# Antibody Fv mutations against a TfoX/Sxy family protein

Target, a TfoX/Sxy family protein from Gammaproteobacteria: MKLRDMKGLGPKTEQQLMAIGIQSPEDLKRIGAVPVFLQLQRTRGTAVSLNFLYALVGAIENKSWQEIAKTEKSRLIQELEGYKEFANHNQDGDSHFTW

Starting Fv: VH: QVQLQQSGADLVRPGASVKLSCTASGFDSTKYYMHWVKQRPEQGLEWIGRIYPSKGITKYAPKFQDKATLTADTSSNTAYLQLSSLTSEDTAVYYCGRLGREDSWGQGTTLTVSS VL: DIVMTQSQKLMSTSVGDRVSITCKASQIILTYLAWYQQKPGQSPKPLIYLATTRYTGVPDRFTGSGSGTDFTLTINNVQSDDLADYFCLQYNQLPWTFGAGTKLELK

Folding the sequences together gives this model.
Amino acid sequence: MKLRDMKGLGPKTEQQLMAIGIQSPEDLKRIGAVPVFLQLQRTRGTAVSLNFLYALVGAIENKSWQEIAKTEKSRLIQELEGYKEFANHNQDGDSHFTW
Amino acid sequence: QVQLQQSGADLVRPGASVKLSCTASGFDSTKYYMHWVKQRPEQGLEWIGRIYPSKGITKYAPKFQDKATLTADTSSNTAYLQLSSLTSEDTAVYYCGRLGREDSWGQGTTLTVSS
Amino acid sequence: DIVMTQSQKLMSTSVGDRVSITCKASQIILTYLAWYQQKPGQSPKPLIYLATTRYTGVPDRFTGSGSGTDFTLTINNVQSDDLADYFCLQYNQLPWTFGAGTKLELK
């Protein structure tokens, strides 16, 4: 099973994941959606939508990104806060990511 | 100046409980996770857990889930580590720290558990 | 739990040398790796985060490299002040875990 075959993912997302060292669905599941999302954000140098985070979670859980956004947003925001201290420290610089 | 001041060394008996403190100055502790780390010479550094003081949200390493309780008092900028049912294995130096890009550690508290 | 292995427990060197301290993760952690220095009787001091980024104030003779599972802290032009324990920390996932440390001593 390839990354592109996971629910909600396609060839472009697979290419992005492989570029940061994620070779398989098993790698994505072990590393976790939030650290992967943040690594992609750093690699691009531009804002990346939270919908993309929801899509990564959905791929892992075999659910649509819309379902993840509806039911898991608060948990994911809390997890993102755990990594905030190793990100750019500024009060408003990370307030919203659009891609 | 960012500083984390920890409570002084403590000598306690097995079976007791202890509450270690960590008081922040020079920054707003409500904006950061406060982490706790145990250090023993032969076992190295072990991450105990973290607390987000303004929300009281905690996470623990599984090894410490039944040993440690993390709390915070935002009005005094102080975080606490309570250790219960103490044994000789709890003899260690305990650090509090703001881990991350603006990394800062307290000076450590030596806890000795001895009969 | 992710096990962080520092295979070198003790390293002896001389002032001016180049040393490399390794850290291996038991699974892929991308770049979620930090390096710390600890001198006797002191709290840990941060050196590197995100595998390669120096903390403010850390001399450029300290260099981090690696990604995935294999990471290296390189100290160029070792100074007498560099006598310390060096350990890695993975923060890819909870619980965060440290390597056992590498003690650097001068001959």

The site had two parts. The light chain met a helical patch where hydrophobic Ile31, Pro35 and Val36 lay beside Gln39 and Arg42. Both chains shared the stretch from Gln78 to His89, which presented acidic Glu85 and aromatic Tyr83 and Phe86.

Antibody residues carry H: or L: for the heavy or light chain, target residues have no prefix, and numbering is sequential along each chain. Every outcome came from a predicted interface score, and the structures too were computed, not measured. Each design was compared with the parent sequence, the best up to that point.

## H:H35N, L:L30Y and L:Y32T

The design combining H:H35N, L:L30Y and L:Y32T was far inferior by the score. In the parent sequence, L:Leu30 rested against Ile31, Val36 and Gln39, while L:Tyr32 lay against Pro35, Arg42 and Tyr83 and hydrogen-bonded to Arg42 and the helix backbone. H:His35 only grazed Glu85. The variant could not be placed reliably. Disruption of the light-chain contacts was a plausible cause, though no mutation was isolated.

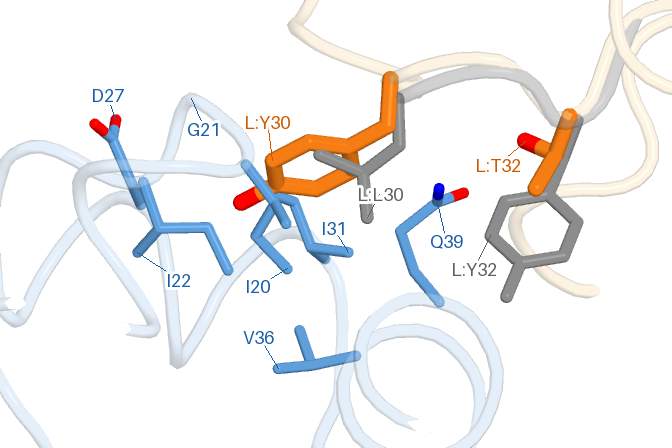
L:L30Y and L:Y32T overlaid on the parent pose near Ile31, Val36 and Gln39, with old side chains gray, new ones orange and target residues blue. Here and below, any dashes link polar atoms that lie close in one sampled model; some don't hold up in repeat predictions, and the text doesn't count them.

## H:K55Y, L:Y55H and L:W96Y

Together, H:K55Y, L:Y55H and L:W96Y scored as superior and were carried forward. L:Tyr96 kept the contact that tryptophan had made with Phe86, so a smaller ring appeared sufficient. L:His55 gave up a marginal touch on Phe86, and neither residue at H:55 engaged the target steadily. Elsewhere, L:Thr53 gained a hydrogen bond to Asn88, and H:Arg101 moved from Ala87 and Asn88 to His89. These exchanges did not clearly explain the gain.

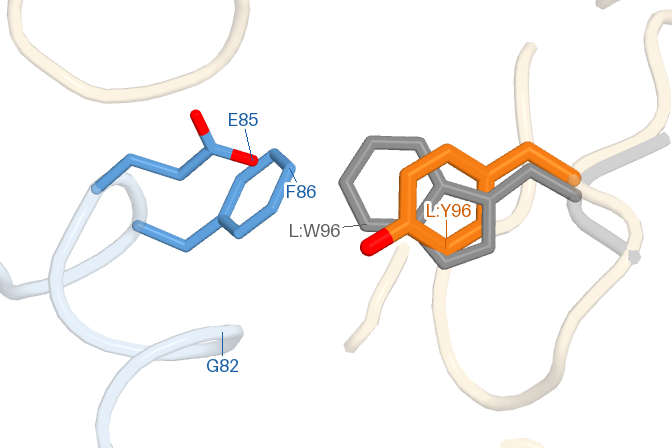
L:W96Y beside Gly82, Glu85 and Phe86.

## L:N92F

On its own, L:N92F made the score far inferior. L:Asn92 had hydrogen-bonded to the Ile31 backbone and, through its own backbone, to Tyr83. No dependable pose emerged with phenylalanine, whose rigid ring may have been too large for the space between those residues.

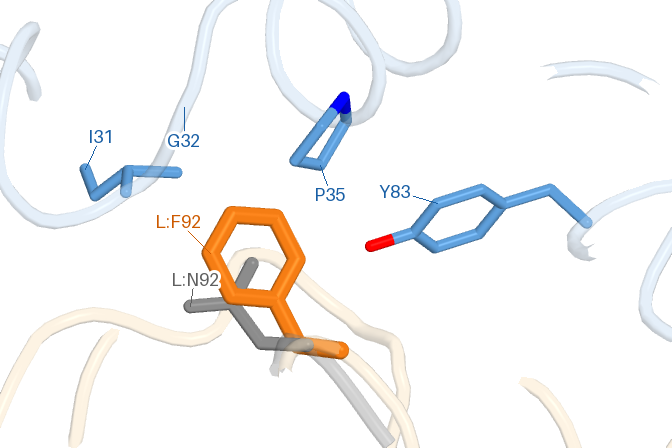
L:N92F overlaid on the parent pose among Ile31, Pro35 and Tyr83.

## L:N92V

L:N92V was far superior by the score and entered the parent sequence. Valine kept the backbone hydrogen bond to Tyr83 and traded the bond to Ile31 for nonpolar contact with Pro35. A compact hydrophobic side chain probably suited the proline ring better than an amide did, without the bulk of phenylalanine. L:Leu30 also reached Ile22, and new hydrogen bonds joined H:Arg50 to the Gly82 backbone and the L:Thr31 backbone to Gln39.

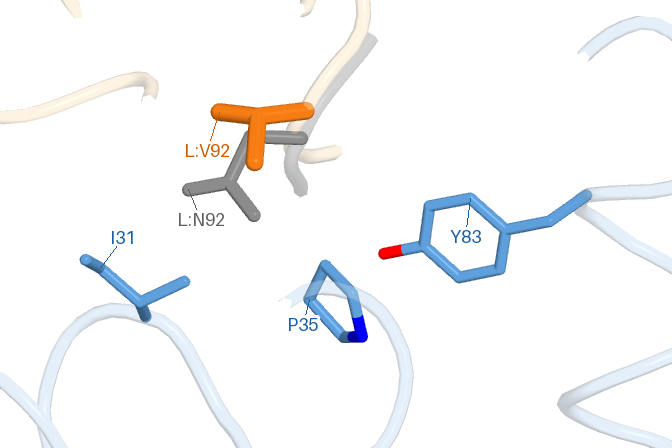
L:N92V with Ile31, Pro35 and Tyr83.

## H:Y52R

H:Y52R left the score about level and was not kept. The tyrosine had leaned on Lys84 and hydrogen-bonded to it, whereas arginine formed a salt bridge with Glu81. One polar interaction may have compensated for the other. The recently gained H:Arg50 and L:Thr31 bonds disappeared at no evident cost.

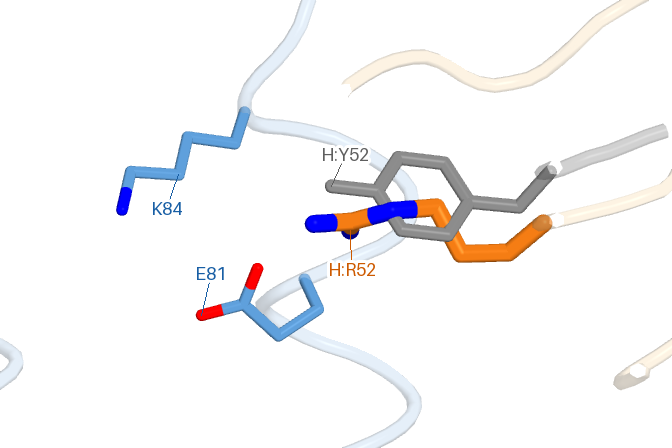
H:Y52R with Glu81 and Lys84.

## H:G100Y, L:I28Q and L:Y32E

A far inferior score followed H:G100Y, L:I28Q and L:Y32E. L:Glu32 formed a salt bridge with Arg42 but lacked the tyrosine's contacts with Pro35 and Tyr83. L:Gln28 exchanged contact with Asp27 and Ile31 for hydrogen bonds to Gly21 and Arg30. H:Tyr100 met Tyr83, where glycine had only skimmed Glu85 and Phe86. The Fv adopted a different pose, suggesting that matching a charge could not make up for the altered shape.

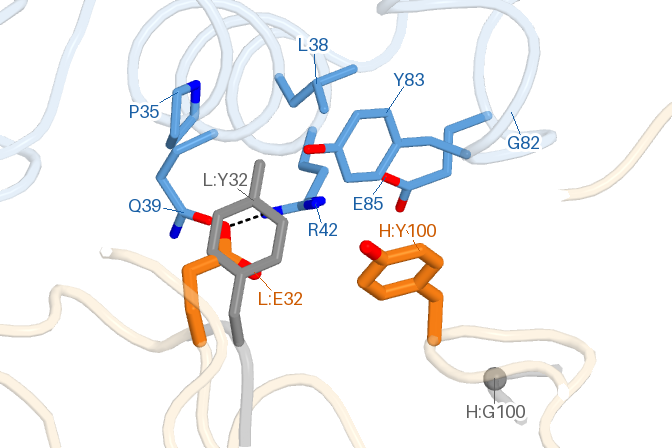
L:Y32E and H:G100Y near Pro35, Arg42, Tyr83 and Glu85.

## L:Y32I, L:L50R and L:Y91F

With L:Y32I, L:L50R and L:Y91F, the design scored as far inferior. L:Ile32 lost the tyrosine's hydrogen bonds and hardly reached the target. L:Arg50 stayed against Arg42, as leucine had, but brought like charges together. L:Phe91 preserved the contact with Phe86. The pose shifted and H:His35 let go of Glu85. Both the missing tyrosine at L:32 and charge repulsion could have contributed.

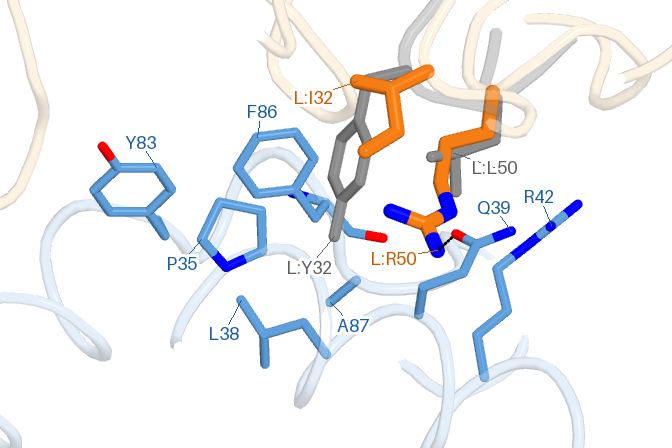
L:Y32I and L:L50R near Pro35, Gln39, Arg42 and Phe86.

## H:R101Y, L:Y91R and L:Y96K

The score rated H:R101Y, L:Y91R and L:Y96K inferior as a set. H:Arg101 had made a backbone hydrogen bond with Glu85 and touched His89, while its replacement merely brushed Arg42. L:Arg91 lost the aromatic contact with Phe86. L:Lys96 gained a salt bridge to Glu85 where tyrosine had made little contact, but this apparently did not offset the losses.

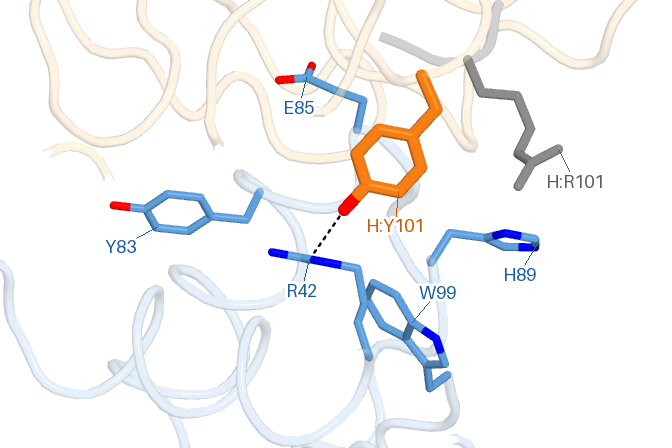
H:R101Y with Arg42, Tyr83, Glu85 and His89.

## H:H35R, H:R101Y and L:V92L

Combining H:H35R, H:R101Y and L:V92L gave a far inferior score. H:His35 had hydrogen-bonded to Glu85, yet arginine found no stable partner despite its complementary charge, perhaps because it was too long. H:Tyr101 retained His89 but lost the backbone bond to Glu85. L:Leu92 kept valine's contacts and added Ile31. The losses around Glu85 were therefore the likelier cause, although crowding by leucine could not be excluded.

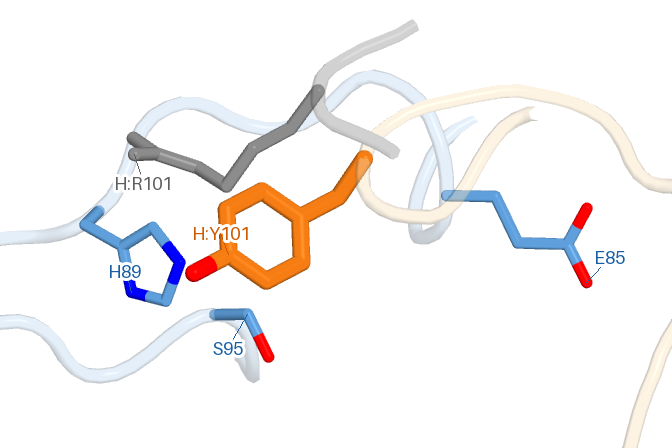
H:R101Y near Glu85, His89 and Ser95.

## H:R50Y

The single mutation H:R50Y was inferior by the score. Arginine's hydrogen bond to the Gly82 backbone vanished, tyrosine made no lasting contact, and the L:Thr31 backbone bond to Gln39 also went. H:Y52R had shed the same bonds without penalty, so these contacts alone did not explain the decline.

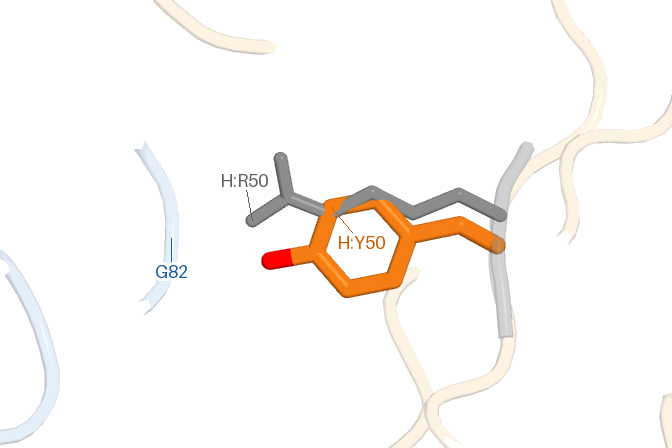
H:R50Y beside Gly82.

## L:L30V

L:L30V proved far inferior in score. Leucine had spanned Ile22, Ile31, Val36 and Gln39, whereas valine reached only Gln39. Heavy-chain contacts also rearranged, with less packing against Glu85. Since both side chains are hydrophobic, the result pointed to reach and shape: valine, shorter and branched nearer the backbone, probably could not fill this patch.

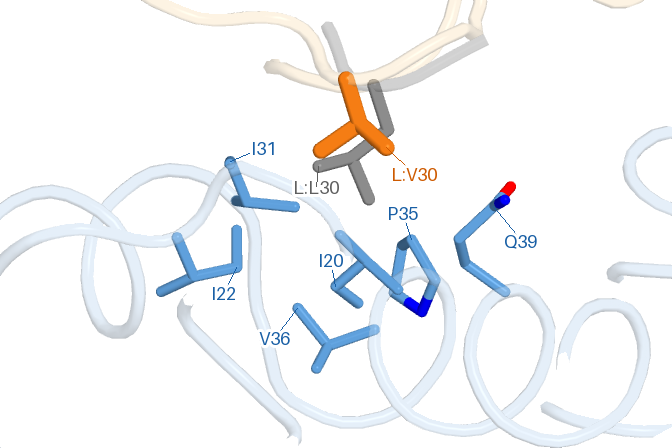
L:L30V among Ile22, Ile31, Val36 and Gln39.

## H:L99R, H:R101T and L:L30F

By the score, the design carrying H:L99R, H:R101T and L:L30F was far inferior. It yielded no trustworthy pose, so only the old contacts offered clues. A charge replaced H:Leu99 against Phe86, a short side chain replaced H:Arg101 beside Glu85 and His89, and a broad ring replaced L:Leu30 in the hydrophobic patch. Any of these could have spoiled the fit.

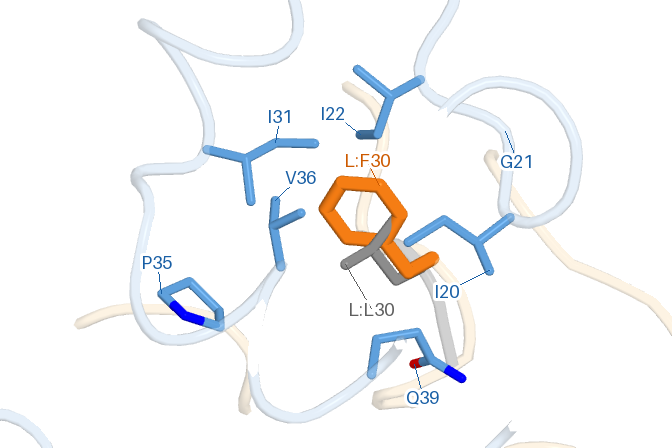
L:L30F overlaid on the parent pose near Ile22, Ile31, Val36 and Gln39.

## H:D28N, H:E102P and L:H55Y

H:D28N, H:E102P and the reversion L:H55Y earned a superior score, and all were carried forward. None of the replaced residues had held a steady contact. H:Pro102 and L:Tyr55 now both lay against Asn88, while H:Asn28 remained unengaged. Farther along the target's tail, H:Val2 met Asn90, H:Phe27 met Gln91 and H:Tyr32 bonded to the Asp92 backbone, although some contacts with Gly82 and Glu85 were lost.

Proline may have stiffened CDR-H3, and removing negative charges may have suited this acidic stretch. The individual contributions were not separated.

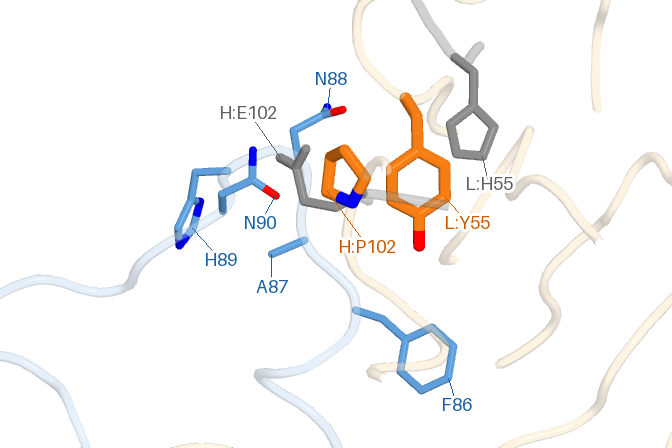
H:E102P and L:H55Y along the target from Phe86 to Asn90.

## H:Y32F

After H:Y32F the score was essentially unchanged, and the parent sequence stood. Removing the hydroxyl eliminated the bond to the Asp92 backbone, and the ring left His96. Contacts with Asn90, Gln91 and Trp99 went too, suggesting that these outer tail interactions contributed little.

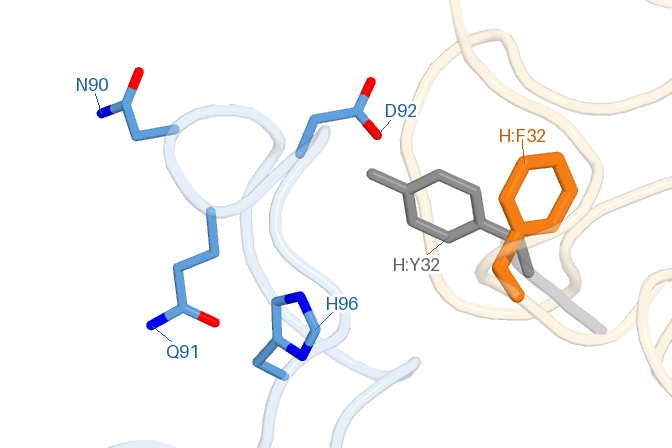
H:Y32F with Asn90, Gln91, Asp92 and His96.

## H:Y32P, H:Y33F and L:L89W

The design with H:Y32P, H:Y33F and L:L89W came out inferior by the score. H:Pro32 lost Asp92 and His96. H:Phe33 stayed against Glu81 and Gly82 and added Glu85, but could not make the tyrosine's bond to the Gln78 backbone. L:Trp89 contacted Phe86 as leucine had. Because the H:Tyr32 contacts had seemed dispensable, likelier causes were loop distortion by proline, the lost Gln78 bond or the bulk of tryptophan.

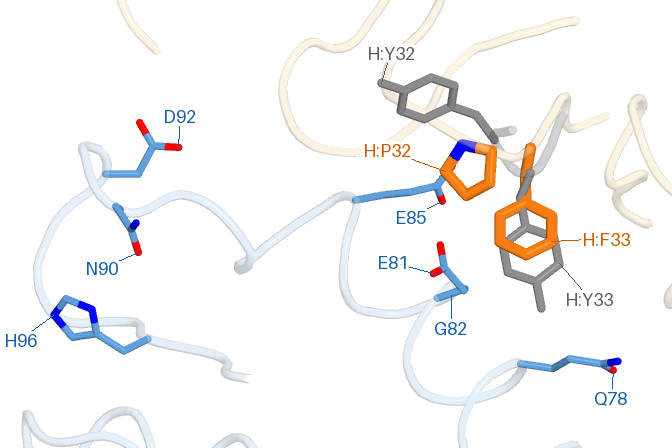
H:Y33F and H:Y32P near Gln78, Glu81, Glu85 and Asp92.

## H:Y33N, H:R98K and L:Y55G

Introducing H:Y33N, H:R98K and L:Y55G produced an inferior score. H:Asn33 hydrogen-bonded to Glu85 but gave up Gln78, Glu81 and Gly82. H:Lys98 lost arginine's bond to the Asn90 backbone, and L:Gly55 had no side chain to set against Asn88. Extra bonding to Glu85 apparently did not repay the combined losses.

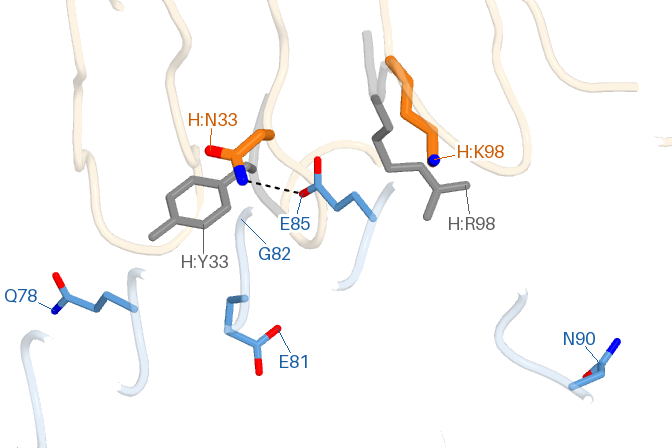
H:Y33N and H:R98K with Gln78, Glu81, Glu85 and Asn90.

## The resulting design

The best design overall was the one produced by H:D28N, H:E102P and L:H55Y. It differed from the start by H:D28N, H:K55Y, H:E102P, L:N92V and L:W96Y, with L:55 back at tyrosine. It was far superior to the start by the score, and its interface was predicted with confidence.

Final sequence: VH: QVQLQQSGADLVRPGASVKLSCTASGFNSTKYYMHWVKQRPEQGLEWIGRIYPSYGITKYAPKFQDKATLTADTSSNTAYLQLSSLTSEDTAVYYCGRLGRPDSWGQGTTLTVSS VL: DIVMTQSQKLMSTSVGDRVSITCKASQIILTYLAWYQQKPGQSPKPLIYLATTRYTGVPDRFTGSGSGTDFTLTINNVQSDDLADYFCLQYVQLPYTFGAGTKLELK

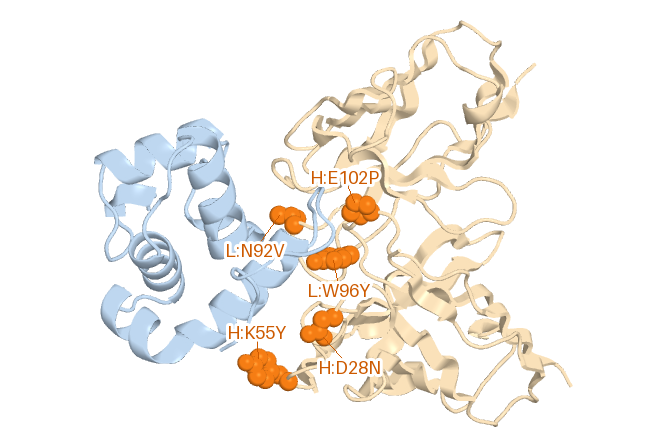
The whole final complex, with the target pale blue, the Fv pale orange and side chains that differ from the start as orange spheres.

## What the predictions favored

On the helical patch, the predictions favored closely sized hydrophobic side chains: leucine at L:30 against Ile31 and Val36, and valine at L:92 against Pro35. Single mutations made these the best-supported preferences. Tyrosine at L:32 supplied both packing and hydrogen bonds around Pro35 and Arg42. Every design replacing it scored far lower, though each carried other mutations.

Around Glu85, the favored arrangement used H:His35 and the CDR-H3 backbone as hydrogen-bond partners, with H:Tyr33, H:Arg50 and H:Arg101 retained. Phe86 sat among nonpolar and aromatic residues, including H:Leu99, L:Leu89 and L:Tyr91, while H:Pro102 and L:Tyr55 covered Asn88. Apart from H:Arg50, these preferences rested on combined mutations. H:52 and H:32 each tolerated a substitution.

The predictions argued against valine at L:30, phenylalanine at L:92 and tyrosine at H:50. Less directly, they disfavored aromatic rings at L:30, a positive charge beside Arg42, and giving up aromatic packing for a salt bridge.